Biochemist: The target is an HTH tetR-type domain-containing protein, with this sequence: MIAIAEEVFSERGYVAASMDEIAERVGVSKPMLYEYFNSKEGLLLACIGQSRAELRRVTEQAVVGASTAEEALRRGLGAFFSFIRERRESWSLLRHEMALIGTPAADGIEETRRQQTDLIAALMSTYFDDGPSSAVEAAAEVVVGACERLAIWCERHDEVTPEQATEYAMDLLWGGLARRVPAPSGERP

The starting binder is: MSLLQKLVLMFISKLKDEEKRKEYAEQAASLNDDEEYSKLFSKLYKIAKEEGPDYKEGIKEVMKEAQ

The predicted pose of the binder on its target:
């Protein structure tokens, strides 16, 4: 149900998409579709939730086994930009969430984004100096925001590969974050 | 078990308040949905930060075991 709904929302846009068309493509009755999701908005929220869960899954798989902060960041960014290229319908839903500002869906979308950022901040906190938790949280917000904006830009630049997008982000983000990795202990004479 | 689920269980095990630890353990046992685990993670992460820096070692242990 979710995958087909994502296609319809991507093809028609949220406003023009109809539960009749979605039910027909899924092969279920319209009442059954409403029983599962309650509304078109509820179905959209379910699609967004599943897209974020998949993004989380690929990011987790990529960062597991990284031995350094730099490797973890590069792998996480690489997974994100690969997801953007490979899961265009899922990314399209995530990127259009701003058009829902002022709706009940906007609250659910922002909550989901915060949950993702909290996970990133928690993981980042293990690689960097013991600063205030707000500093790591702010760094996570910057990383997420930069990546989301770069992904939007990449939609108009098909020549940019996921690997190139990763290195563009690393050039700016790692420069700042590298200062937070603990330095080896040592004394100067 | 996913990295998210492992982190949730680790945070619960380190809660200082025994009654909350029991309550959240029951809640986590009833969850089947990744989105529900993500909501619970954010709640527990906030509590863990308020209790001090010990949560960082817990995260490191979970990450190491996931390799």
């Amino acid at each position: 149900m979710i995958a087909i709904a994502e296609e319809v929302f991507s093809e028609r846009g949220y406003v023009a998409a109809s539960m009749d068309e979605i039910a027909e493509r899924v092969g279920v009755s319209k009442p059954m579709l409403y029983e599962y999701f309650n509304s078109k908005e509820g179905l959209l929220l379910a699609c967004i939730g599943q897209s974020r869960a998949e993004l989380r899954r690929v990011t987790e798989q990529a960062v597991v086994g990284a031995s350094t902060a730099e490797e973890a960041l590069r792998r996480g960014l690489g997974a994100f930009f690969s997801f953007i290229r490979e899961r265009r319908e899922s990314w399209s839903l995530l990127r259009h969430e701003m058009a829902l500002i002022g709706t009940p869906a906007a609250d659910g979308i922002e909550e989901t984004r915060r949950q993702q950022t909290d996970l990133i901040a928690a993981l980042m906190s293990t690689y960097f100096d013991d600063g205030p938790s707000s500093a790591v949280e702010a760094a996570a917000e910057v990383v997420v925001g930069a990546c989301e904006r770069l992904a939007i830009w990449c939609e108009r630049h098909d020549e940019v590969t996921p690997e190139q997008a990763t290195e563009y982000a690393m050039d700016l983000l790692w420069g700042g974050l590298a200062r937070r990795v603990p330095a080896p202990s040592g004394e100067r004479p | 078990m996913s990295l998210l689920q492992k982190l949730v269980l680790m945070f619960i095990s380190k809660l200082k308040d025994e009654e909350k630890r029991k309550e959240y353990a029951e809640q986590a046992a009833s969850l089947n949905d990744d989105e529900e685990y993500s909501k619970l993670f954010s709640k527990l992460y906030k509590i863990a930060k308020e209790e001090g820096p010990d949560y960082k070692e817990g995260i490191k242990e979970v990450m190491k075991e996931a390799q």

Structural biologist: Every structure and outcome we discuss is a computed prediction, not a measurement.

Biochemist: Is S42Y an upgrade over the starting binder?

Structural biologist: No, it's a large predicted downgrade. S42, in binder helix 3, sits against target D118 and hydrogen-bonds to it. Tyrosine may be too bulky there, though the mutant has no reliable pose to inspect.

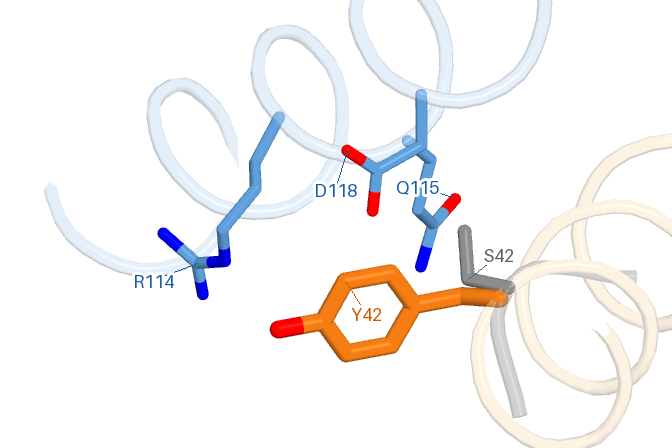
S42Y near target R114, Q115 and D118, with the old side chain gray, the new one orange and target residues blue. Only one of the repeated predictions is pictured each time, with dashes for its possible hydrogen bonds; the text counts only contacts that most of the models share.

Biochemist: Does the mutant with L3Y and F41Y gain or lose affinity?

Structural biologist: It loses a great deal of predicted affinity. L3, in helix 1, rests on target E60, while F41, in helix 3, covers target D118, L119 and A122. Extra bulk or a buried hydroxyl might interfere, but the mutant's placement is uncertain and neither replacement can be singled out.

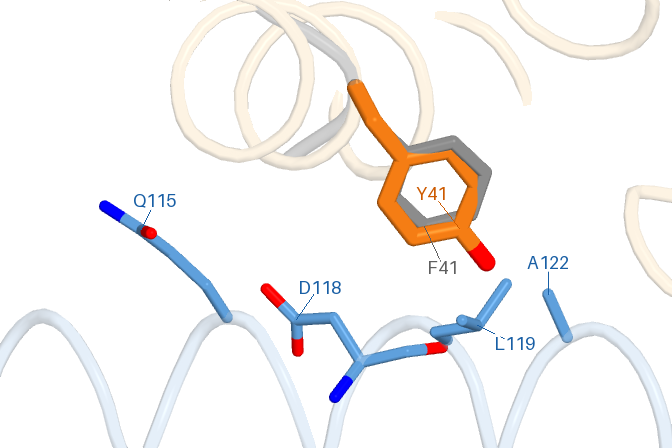
F41Y laid onto the earlier pose, with target Q115, D118, L119 and A122.

Biochemist: What's the likely effect of Q67A?

Structural biologist: Likely no real change. The binder's terminal glutamine lies against target G65, whereas alanine only grazes target V64 and G65. That contact seems to matter little, and the starting design stays.

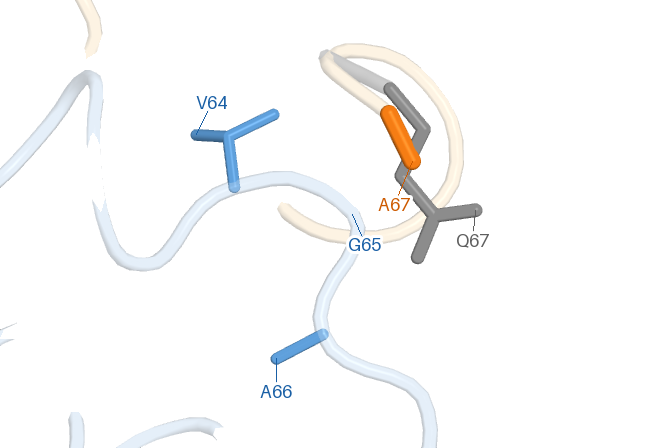
Q67A beside target V64, G65 and A66.

Biochemist: Would you expect S38P to help the binder engage?

Structural biologist: No, predicted engagement seems unaffected. This helix 3 position still touches target Q115 but loses its hydrogen bond to it, and binder D34 lets go of target A53 and R56. The contacts don't explain why those losses are tolerated.

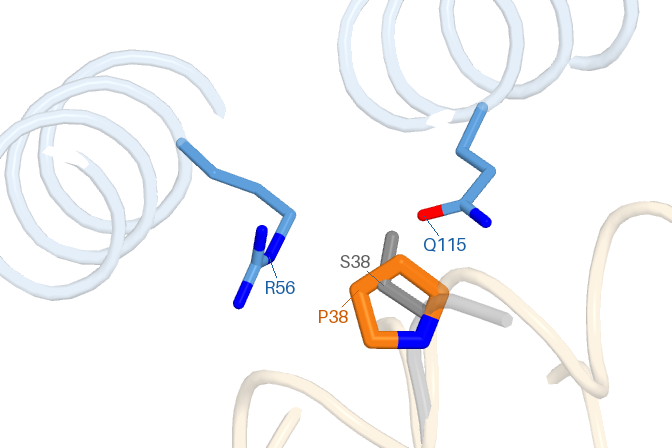
S38P with target R56 and Q115.

Biochemist: Is S42N an upgrade?

Structural biologist: No, it's predicted to be a severe downgrade, with no dependable pose. Asparagine can hydrogen-bond too, yet fares poorly like tyrosine, so I infer that serine's small size matters beside target D118.

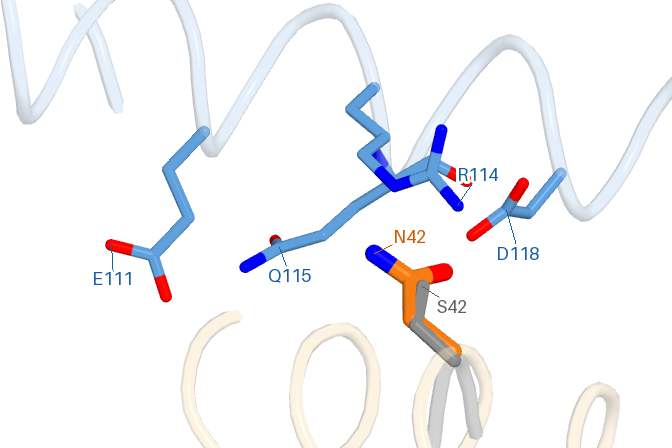
S42N laid onto the earlier pose, with target E111, R114, Q115 and D118.

Biochemist: Explain whether L7F gains or loses affinity.

Structural biologist: It loses predicted affinity. L7, in helix 1, only skims target L119 and L123, and phenylalanine presses against both. The added contact doesn't account for the loss, though the ring may crowd its neighbors.

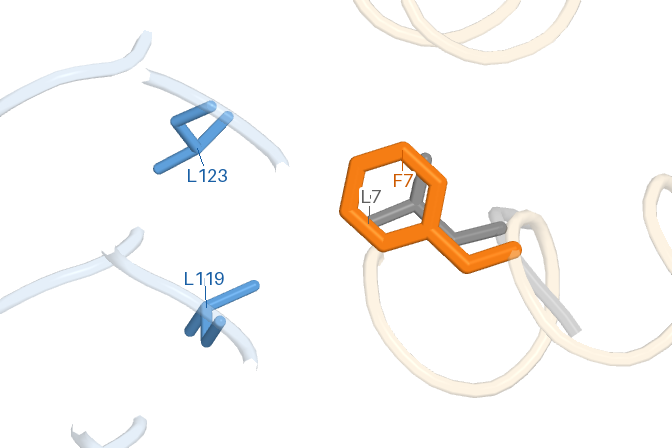
L7F with target L119 and L123.

Biochemist: What's the likely effect of L4Q with L7Q?

Structural biologist: A large loss in predicted binding, with no trustworthy pose. In helix 1, L4 leans on target R56 and L7 lies near target L119 and L123. Polar glutamines probably suit this greasy patch poorly, though either replacement could be responsible.

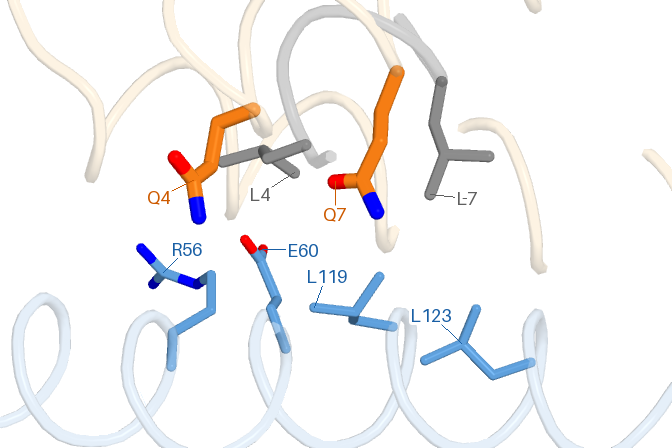
L4Q and L7Q laid onto the earlier pose, with target R56, E60, L119 and L123.

Biochemist: Would you expect S38K with S42D to help?

Structural biologist: No, the pair is expected to hinder engagement. The serines hydrogen-bond to target Q115 and D118, but the mutant sits differently. K38 meets target D118, A121 and A122, while D42 touches target P132, near the like-charged target E137. Repulsion from the target's acidic residues may contribute, but the two replacements aren't separated.

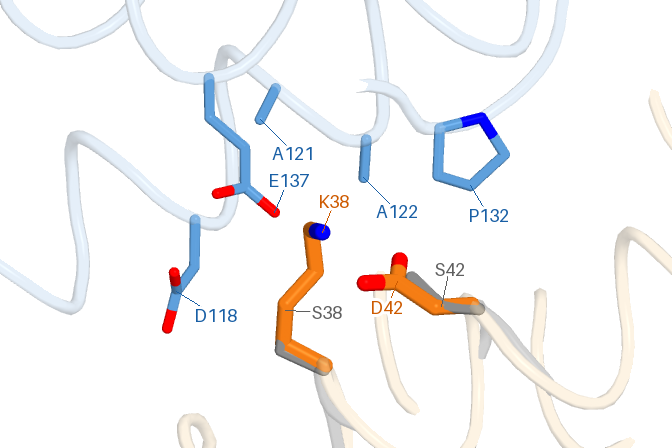
S38K and S42D, with the old binder laid onto the new pose, near target D118, A121, A122, P132 and E137.

Biochemist: Is S38L with Q67A an upgrade over the starting design?

Structural biologist: Yes, it's a predicted upgrade, and both carry forward into the best design so far. L38 gives up serine's hydrogen bond but nestles among target R56, Q115, Q116 and L119. Binder E35 gains salt bridges to target R52 and R56, and binder K39 reaches target Q115. A67 again just brushes target V64 and G65. Since Q67A alone is neutral, leucine probably supplies the gain by filling space that serine leaves open.

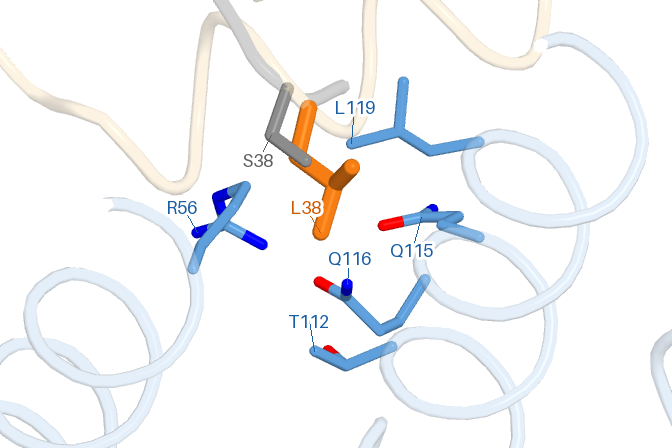
S38L with target R56, T112, Q115, Q116 and L119.

Biochemist: Does L3I gain or lose affinity against the best design so far?

Structural biologist: Neither; predicted affinity is conserved. Both side chains rest on target E60, and their similar size and chemistry seem to make them interchangeable. L3 stays.

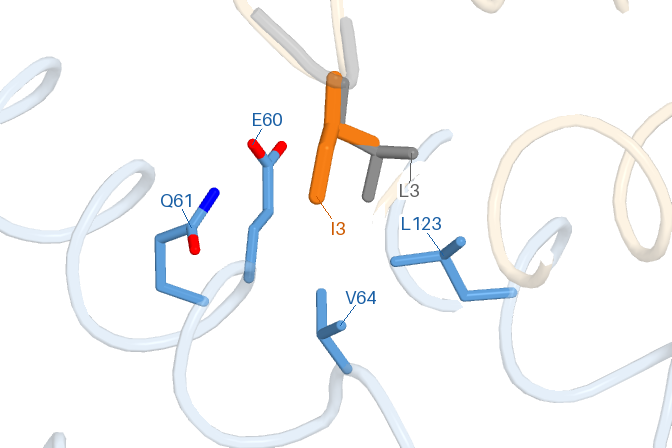
L3I with target E60, Q61, V64 and L123.

Biochemist: What's the likely effect of D34F with K49G?

Structural biologist: A steep loss in computed binding, and the mutant can't be placed reliably. D34 touches target A53 and pairs with target R56, while K49 pairs with target E137. The replacements remove both charges, and glycine may loosen helix 3, but I can't apportion the loss.

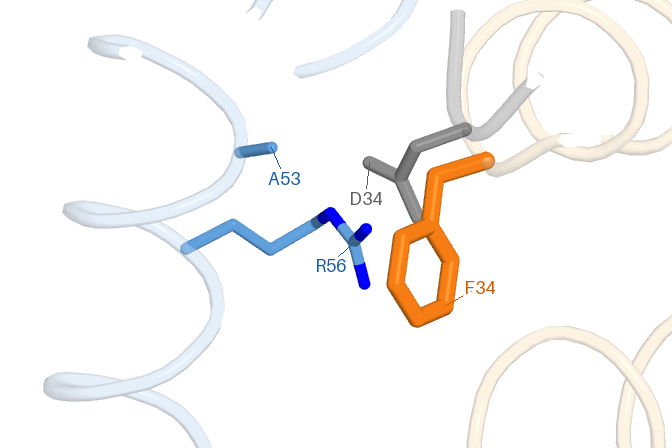
D34F with target A53 and R56.

Biochemist: Would you expect E35W to help?

Structural biologist: No, it's predicted to hinder engagement. Tryptophan keeps this helix 3 position against target G49 and reaches target T112, but forfeits the salt bridges to target R52 and R56. Negative charge appears more useful than bulk beside those arginines.

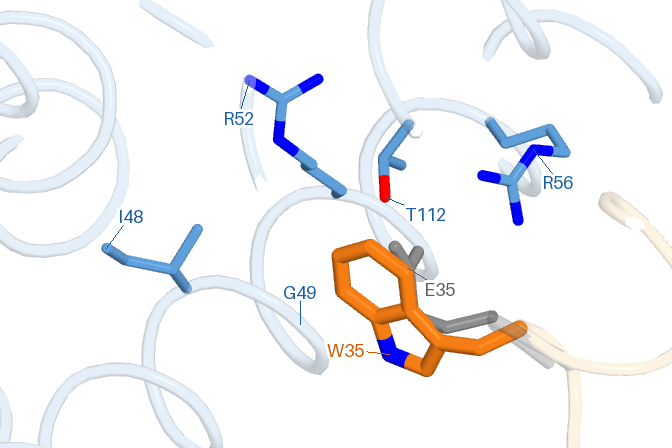
E35W with target I48, G49, R52, R56 and T112.

Biochemist: Is E35D an upgrade?

Structural biologist: Yes, it's a predicted upgrade, and it joins the best design so far. Aspartate keeps both salt bridges and lies against target R52 instead of G49. Its shorter side chain may hold the same charge in place at less cost in flexibility.

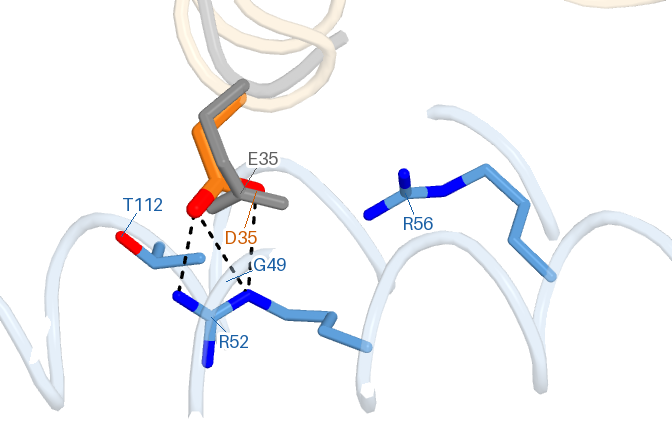
E35D with target G49, R52, R56 and T112.

Biochemist: Does the mutant with K6A and D33N gain or lose affinity?

Structural biologist: Neither; computed affinity holds, and the pair isn't kept. Position 6, in helix 1, and position 33, in a loop, make no consistent target contact before or after. Binder D35 loses its salt bridge to target R56, without apparent cost.

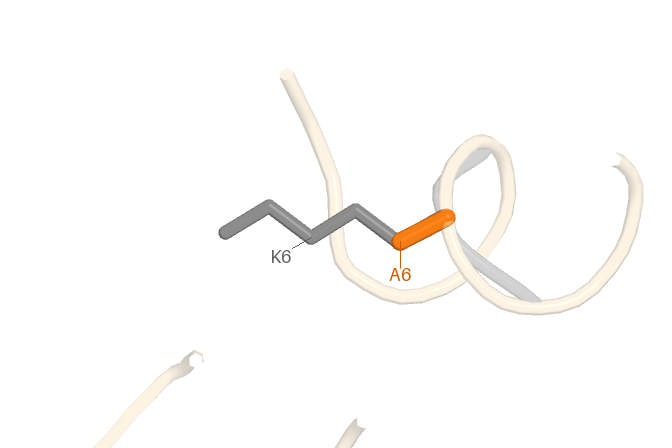
K6A, with no target residue close enough to draw.

Biochemist: What's the likely effect of L9K with E19K?

Structural biologist: No real change is predicted, so neither is adopted. These positions, in helices 1 and 2, have no lasting contact with the target in either form. Binder L4 slips off target R56, which seems tolerable.

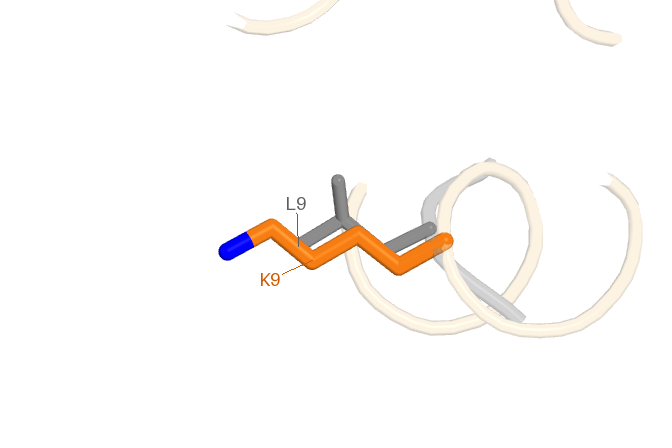
L9K, with no target residue close enough to draw.

Biochemist: Which design is best overall?

Structural biologist: The one carrying E35D, S38L and Q67A. It's predicted to bind far better than the start, with a confidently modelled interface. Its sequence is: MSLLQKLVLMFISKLKDEEKRKEYAEQAASLNDDDEYLKLFSKLYKIAKEEGPDYKEGIKEVMKEAA

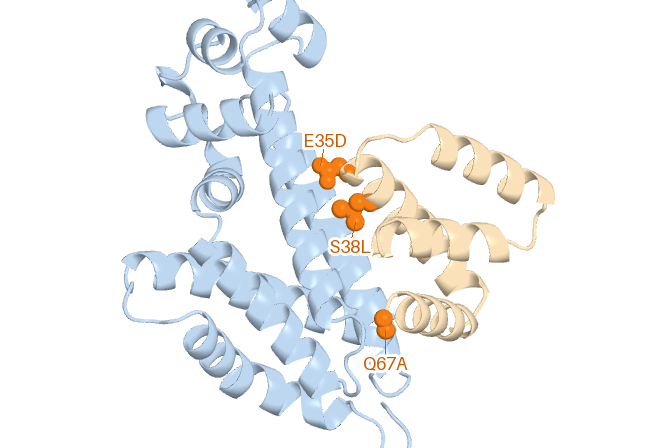
The whole final complex, with the target pale blue, the binder pale orange and side chains that differ from the start as orange spheres.

Biochemist: So what does this target want from a binder?

Structural biologist: The predictions favor a nonpolar center with charged edges. Binder L38, F41 and Y45 cover the target helix from Q115 to A122. Binder L3, L4, I59 and M63 extend that cover over target L119, A122, L123 and T126. Leucine is the best residue tried at 38, and 42 favors a small serine hydrogen-bonding to target D118.

Around that center, binder D34 and D35 face the target's R52 and R56 patch, with aspartate preferred over glutamate at 35. Binder K49 and K56 pair with target E137 and D130, respectively.

The predictions disfavor larger residues at binder position 42, phenylalanine at 7 and tryptophan at 35. As pairs, they also disfavor tyrosines at 3 and 41, glutamines at 4 and 7, S38K with S42D, and stripping the charges from 34 and 49.